Interviewer: The target is the excinuclease ABC C subunit domain protein from Ilyobacter.

Target sequence: MGKKVPYYIYILRCQDNSLYTGIARDWQKRYIEHLEGRGAKYTRSHKPIGIEGVWEAFGRAEACKVEYFVKSFRKNKKELFLIEDEMLVKEVFQRLQVEIKKEKIILSKI

Starting minibinder: QEYIPVSIRIRFKGKRYYAYLLIKKKKGKAKLYLSDMDTGDLKKYDYKMKVENEDDAEELAKAIEKLVKKVLQ

The two are predicted to dock like this:
Amino acid sequence: MGKKVPYYIYILRCQDNSLYTGIARDWQKRYIEHLEGRGAKYTRSHKPIGIEGVWEAFGRAEACKVEYFVKSFRKNKKELFLIEDEMLVKEVFQRLQVEIKKEKIILSKI
Amino acid sequence: QEYIPVSIRIRFKGKRYYAYLLIKKKKGKAKLYLSDMDTGDLKKYDYKMKVENEDDAEELAKAIEKLVKKVLQ
């Protein structure tokens, strides 16, 4: 019986103020790939300027479901997921029956 | 996770930056990725750095802020 491994859903802020959603097993390495122009086509033409949120899911399939769910929303709703600390966790559980946990990585400073 | 990720948004001399610091656990090493939030330009730095408590958010915030101000001077 194989144990599901963590997979992460992340949201990047790009220089044009757009948001990019992706998944990775190693989100720390994936963010560096985006920064260095080795990421997705979108982030090569829209340089990332920060990571806004990261959530842990238990399994790649689960992370894929969450990624697709997040991508279905307009930017304004994605912004709410970033502002309301537990909103994505609650909506993903209610609508997808998938459990995710927000990672603590951002120390806000004005 | 092999690294402790720390990030801040900082304004320095009227410019906005996003700093992303990866601290390698128990190695006294860190990498700083500093993004200009207006242009998207990226600068990378390697540092020797130790943290006493990897879960101390205040210590981590002070460490990255000090480092960012040093490289932007």
């Amino acid at each position: 019986m194989g144990k599901k491994v963590p997979y992460y859903i992340y949201i990047l802020r790009c220089q044009d103020n757009s948001l990019y959603t992706g998944i990775a097993r190693d989100w720390q390495k994936r963010y560096i790939e985006h920064l260095e122009g080795r990421g997705a086509k979108y982030t090569r033409s829209h340089k990332p300027i920060g990571i806004e949120g990261v959530w842990e899911a238990f399994g790649r399939a689960e992370a894929c479901k969450v990624e697709y769910f997040v991508k279905s929303f307009r930017k304004n709703k994605k912004e709410l997921f970033l502002i309301e600390d537990e909103m994505l966790v609650k909506e993903v559980f209610q609508r997808l029956q998938v459990e995710i946990k927000k990672e603590k990585i951002i120390l806000s400073k004005i | 996770q092999e690294y402790i990720p720390v990030s801040i948004r900082i304004r320095f001399k009227g410019k906005r930056y996003y700093a992303y610091l990866l601290i390698k656990k128990k190695k006294g090493k860190a990498k700083l990725y500093l993004s200009d939030m207006d242009t998207g330009d990226l600068k990378k730095y390697d540092y020797k750095m130790k943290v006493e408590n990897e879960d101390d958010a205040e210590e981590l915030a002070k460490a990255i802020e000090k480092l960012v101000k040093k490289v932007l001077q």

Designer: Every structure and binding effect here, however plausible, is computed rather than measured.

Interviewer: The first round makes K44Y in the binder. What happens?

Designer: It gives a predicted loss. K44, on the binder's fourth strand, forms a salt bridge with target E36, and the tyrosine variant has no reliable pose. Removing the positive charge probably explains it. The starting design remains the baseline.

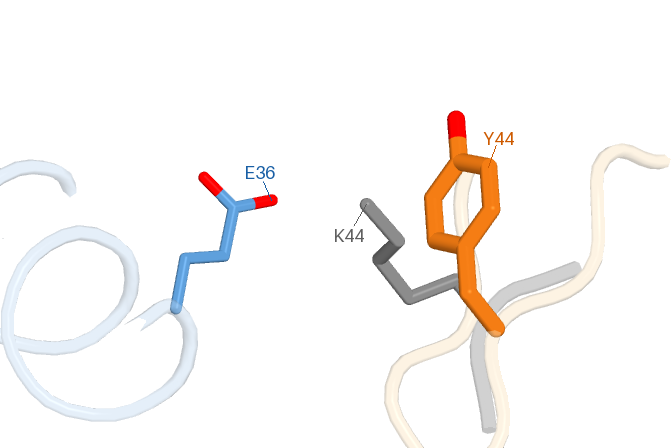
K44Y beside target E36, with the old side chain gray, the new one orange and target residues blue. Only one of the repeated predictions is pictured each time, with dashes for its possible hydrogen bonds; the text counts only contacts that most of the models share.

Interviewer: What about S7G+S35V?

Designer: Predicted binding is about unchanged, so neither is kept. Both serines only graze the target. On the first strand, G7 makes a backbone hydrogen bond with target I106, while V35, on the third, packs against target L35 and I49. The added contacts bring no net benefit.

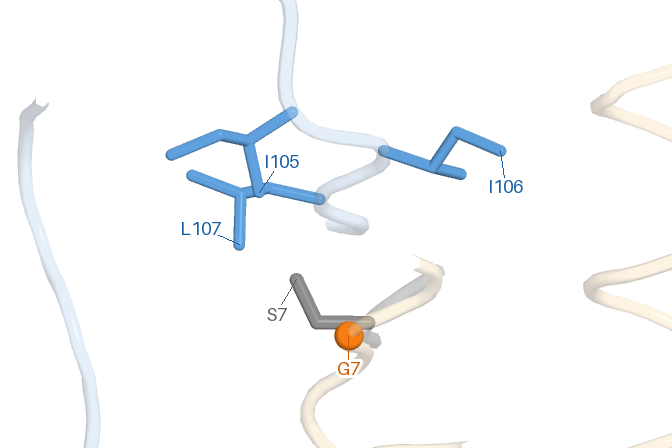
S7G with target I105, I106 and L107.

Interviewer: How does R9Y+S35D fare?

Designer: A large predicted loss follows, with no dependable pose. The pair removes the salt bridge from first-strand R9 to target E52 and puts a charge near the target's hydrophobic L35 and I49. Either could be costly, and this round cannot separate them.

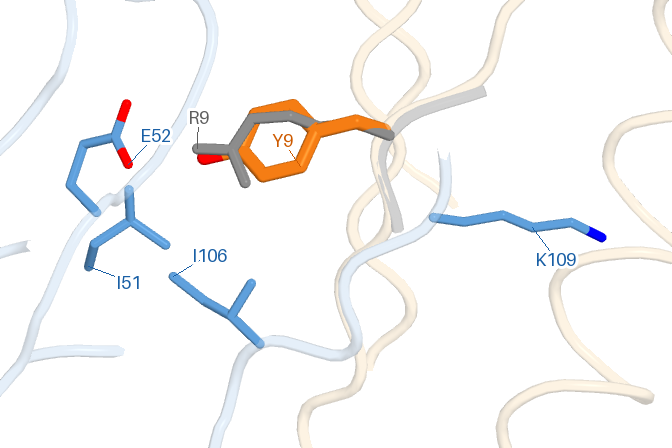
R9Y laid onto the earlier design's pose, with target I51, E52, I106 and K109.

Interviewer: And I8L+Y33W?

Designer: That is a predicted loss. Binder I8 brushes target L107, and Y33, on the third strand, rests against target I32 and L35. The variant's placement is uncertain. Tryptophan may be too bulky there, though I8L could contribute.

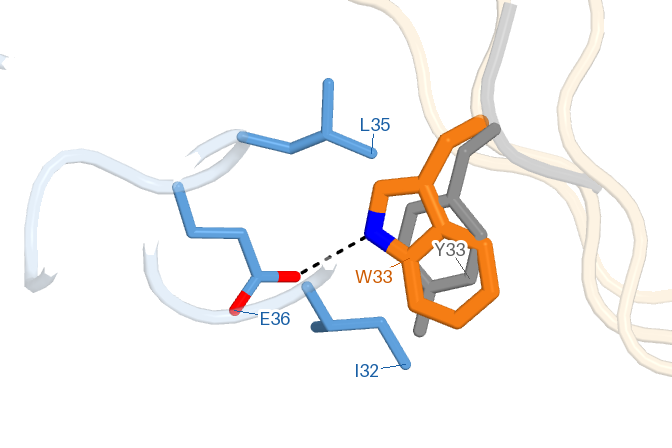
Y33W with target I32, L35 and E36.

Interviewer: What does T39S do?

Designer: It leads to a predicted loss. This binder loop residue only skims target Q15 and K47, and the serine version cannot be placed reliably. Such light contacts don't explain why a methyl group matters.

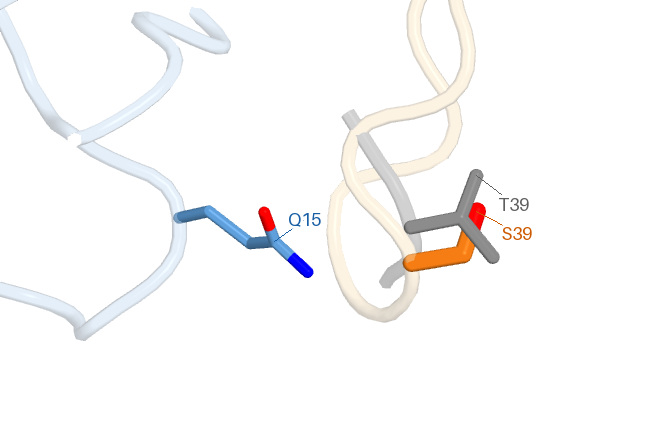
T39S near target Q15.

Interviewer: Next is D41Y+E65R.

Designer: The pair produces a predicted loss and an unsettled pose. In the baseline, fourth-strand D41 forms a salt bridge with target K47, and E65, on the helix, does so with target K109. Losing these acids plausibly hurts, especially with arginine now near a lysine, but their shares are unknown.

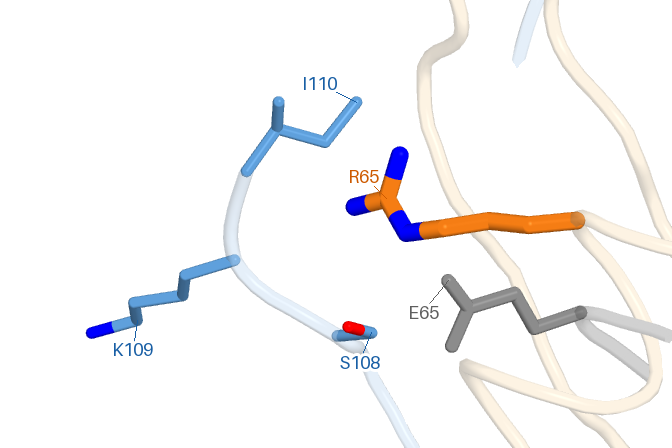
E65R with target S108, K109 and I110.

Interviewer: What comes of Y3S+Y33S+D41W+L60W?

Designer: A large predicted loss, without a trustworthy pose. Binder Y3 has a backbone hydrogen bond to target Q28, while L60 has no steady contact. Stripping the Y33 ring from target I32 and L35 and removing D41's pairing with target K47 are likely costs, though neither is isolated.

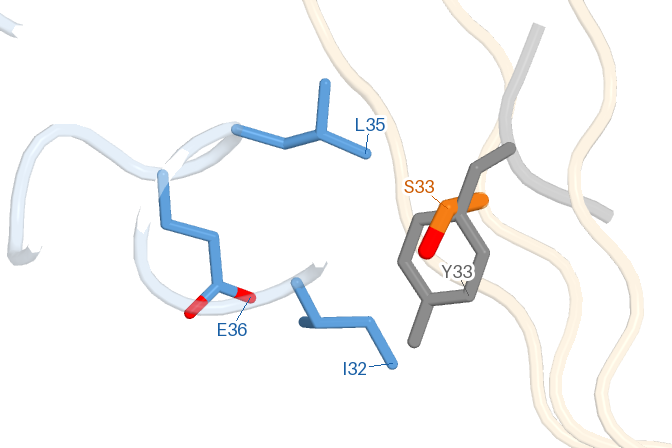
Y33S with target I32, L35 and E36.

Interviewer: And E65Y alone?

Designer: It comes out as a predicted loss. The glutamate both packs against target K109 and pairs with its charge, whereas the variant has no clear pose. That suggests the charge pairing helps this baseline.

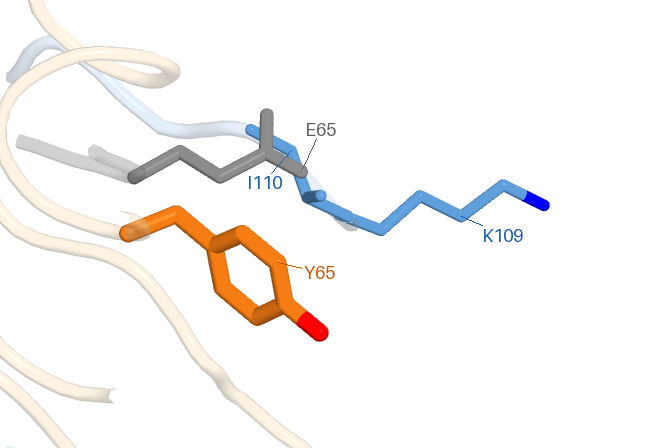
E65Y with target K109 and I110.

Interviewer: What about Q1G, at the binder's N terminus?

Designer: The prediction hardly moves, and the baseline stays. Glutamine just reaches target D26 and Q28, and glycine makes no lasting contact, so that side chain seems dispensable. Elsewhere, binder T39 picks up a backbone hydrogen bond to target Q15.

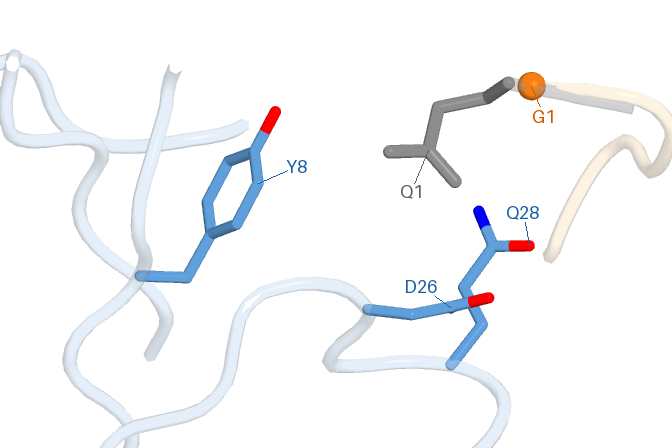
Q1G with target Y8, D26 and Q28.

Interviewer: How does M37L do?

Designer: It causes a large predicted loss. M37 reaches from a binder loop onto target I49, and with leucine no convincing pose emerges. Both are hydrophobic, so shape probably matters: flexible methionine may fit where shorter, branched leucine cannot.

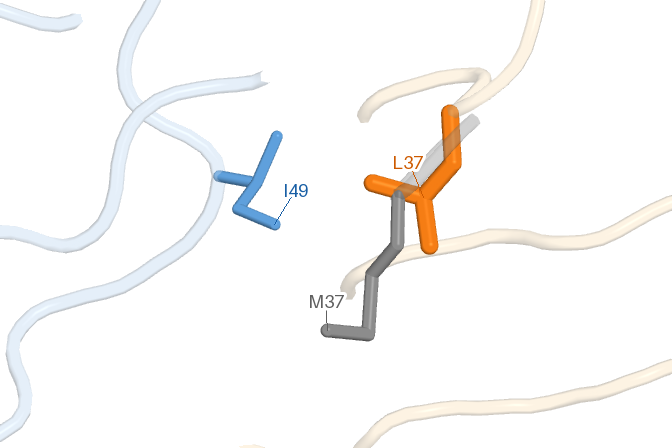
M37L beside target I49.

Interviewer: The next round is Y18F+A57E.

Designer: A predicted gain makes this the new baseline. On the second strand, Y18 packs against target Y31, I49 and G50 and hydrogen-bonds to the backbone of target I51. F18 gives up that bond and Y31, lying against target I49, G50, I51 and L107. On the helix, A57 has no steady contact, but E57 meets target I106 and forms a salt bridge with target K104.

Elsewhere, binder S35 settles against target I49, while binder P5 and L22 lose touch with target Q28 and I32, respectively. The benefit could come from either mutation or both.

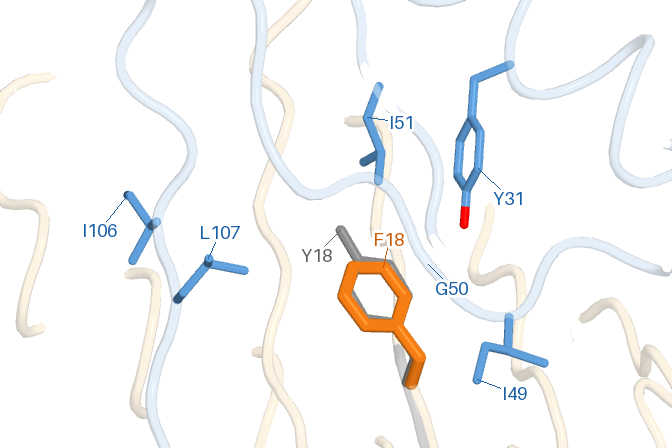
Y18F with target Y31, I49, G50, I51, I106 and L107.

Interviewer: What does T39Q+L42I do from there?

Designer: It brings a large predicted loss. In this baseline T39 has a backbone hydrogen bond to target Q15, and fourth-strand L42 leans on target L35. A longer loop residue or altered branching might disturb these, but the variant's pose is too uncertain to tell.

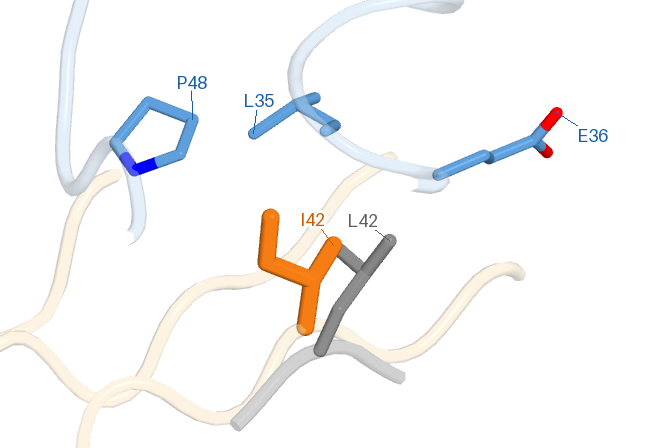
L42I laid onto the earlier design's pose, with target L35, E36 and P48.

Interviewer: And M37L on this baseline?

Designer: Again the predicted loss is large. Methionine still sits against target I49, and leucine still yields no reliable pose. The repeat strengthens the inference that hydrophobicity alone is insufficient here.

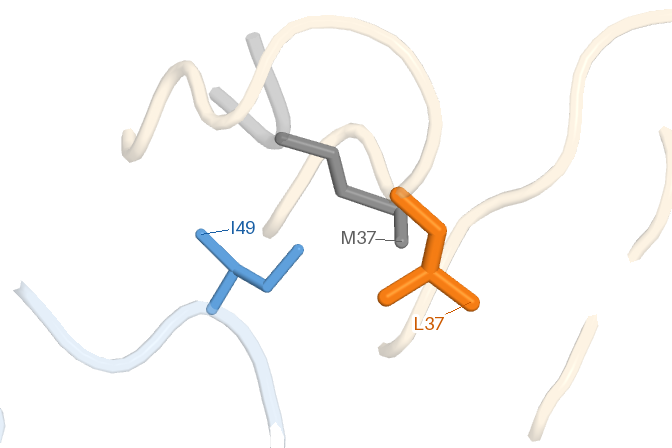
M37L with target I49.

Interviewer: What about S35W?

Designer: The result is a large predicted loss. The small serine lies against target I49, and the tryptophan variant cannot be placed with confidence. There is probably no room for an indole ring.

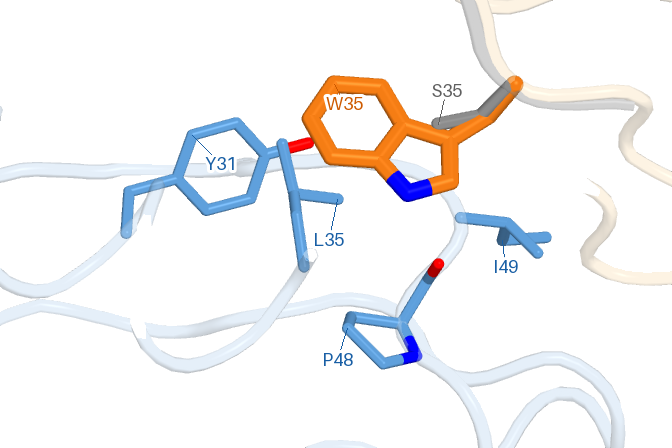
S35W laid onto the earlier design's pose, with target Y31, L35, P48 and I49.

Interviewer: And S35T?

Designer: That gives a predicted gain and is carried forward. Threonine touches target I49 just as serine does, so no new partner explains it. Its methyl may fill space while the hydroxyl is preserved. Similarly sized valine makes little difference, though it appears only alongside S7G.

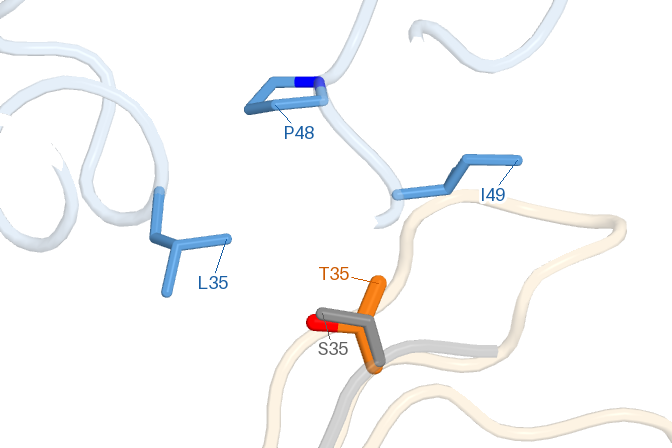
S35T with target L35, P48 and I49.

Interviewer: How does Y20F turn out?

Designer: It joins the baseline with a predicted gain. On the second strand, Y20 packs against target W27, Y31 and I32. F20 keeps the aromatic partners, and binder E57 stops packing against target K104. Nothing is added, so perhaps this nonpolar patch simply suits a ring with no hydroxyl to desolvate.

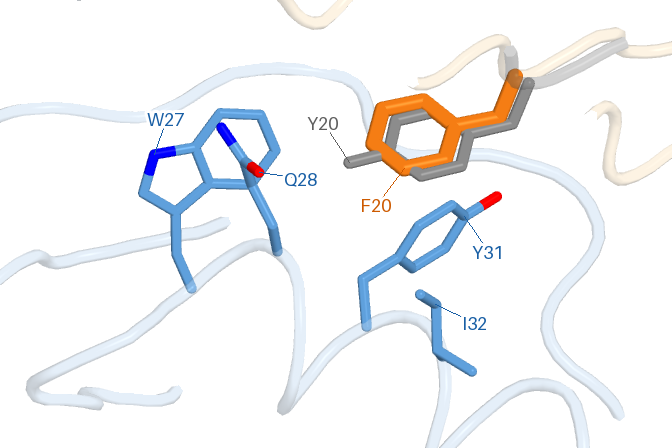
Y20F with target W27, Q28, Y31 and I32.

Interviewer: What happens with E65K?

Designer: Predicted binding stays level, so E65 remains. By now it only grazes target I110, without its earlier salt bridge to target K109, and lysine finds no steady partner. That may be why replacing it is tolerated here, unlike in the starting design. Binder E57 also regains its packing against target K104.

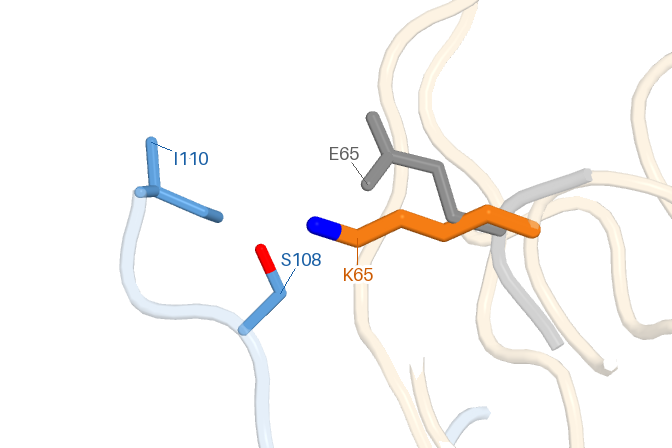
E65K with target S108 and I110.

Interviewer: And A61I?

Designer: There is no appreciable predicted change, and it is not kept. On the helix, alanine lightly touches target I106 and S108, while isoleucine packs against target L107. A closer contact need not improve a design.

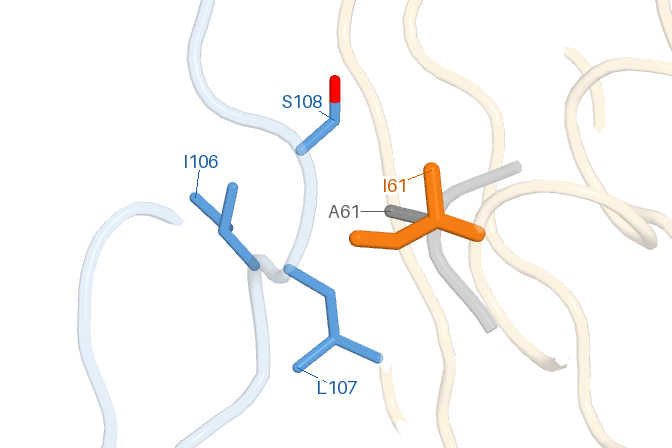
A61I with target I106, L107 and S108.

Interviewer: What about S7G+K24N+A63I+L67I?

Designer: Together they give a predicted gain, and all are kept. S7 hydrogen-bonds backbone to backbone with target I106, whereas G7 bonds with target I105 and L107, much as neighbouring strands pair. Binder F18 loses contact with target I49. Binder positions 24, 63 and 67 have no steady target contact before or after, but might affect the fold. S7G cannot take sole credit, particularly as its earlier combination with S35V is neutral.

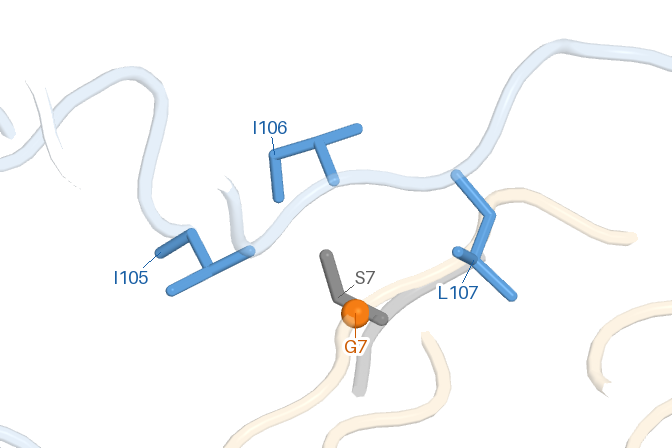
S7G beside target I105, I106 and L107.

Interviewer: Which design is best overall?

Designer: That last one, carrying S7G+Y18F+Y20F+K24N+S35T+A57E+A63I+L67I. It shows a large predicted gain over the start, with a confidently modelled interface.

Final sequence: QEYIPVGIRIRFKGKRYFAFLLINKKKGKAKLYLTDMDTGDLKKYDYKMKVENEDDEEELAKIIEKIVKKVLQ

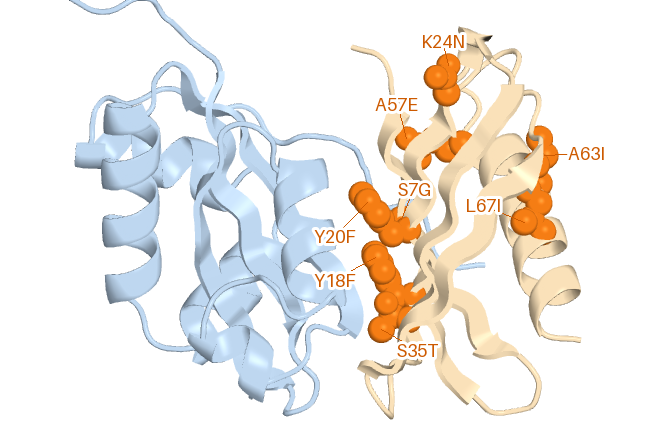
The final complex, with the target pale blue, the binder pale orange and side chains that differ from the start as orange spheres.

Interviewer: What does this target want from a binder?

Designer: The predictions favor a closely fitted, largely hydrophobic sheet. Binder F20 covers target W27 and Y31, and F18 meets target G50, I51 and I106. Y33 lies against target I32 and L35, with binder L42 sharing the latter. Target I49 prefers a small threonine at binder position 35 and methionine at 37. Near the target's C terminus, binder G7 pairs through its backbone, while binder V6, I8, E57 and L60 gather around target L107.

They also favor keeping complementary charges: binder R9, D41 and K44 opposite target E52, K47 and E36, respectively, although only K44 is changed alone. The clearest things to avoid in the binder are tryptophan at 35 and leucine at 37, followed by tyrosine at 44 and serine at 39. Even conservative mutations can carry a large predicted cost on this surface.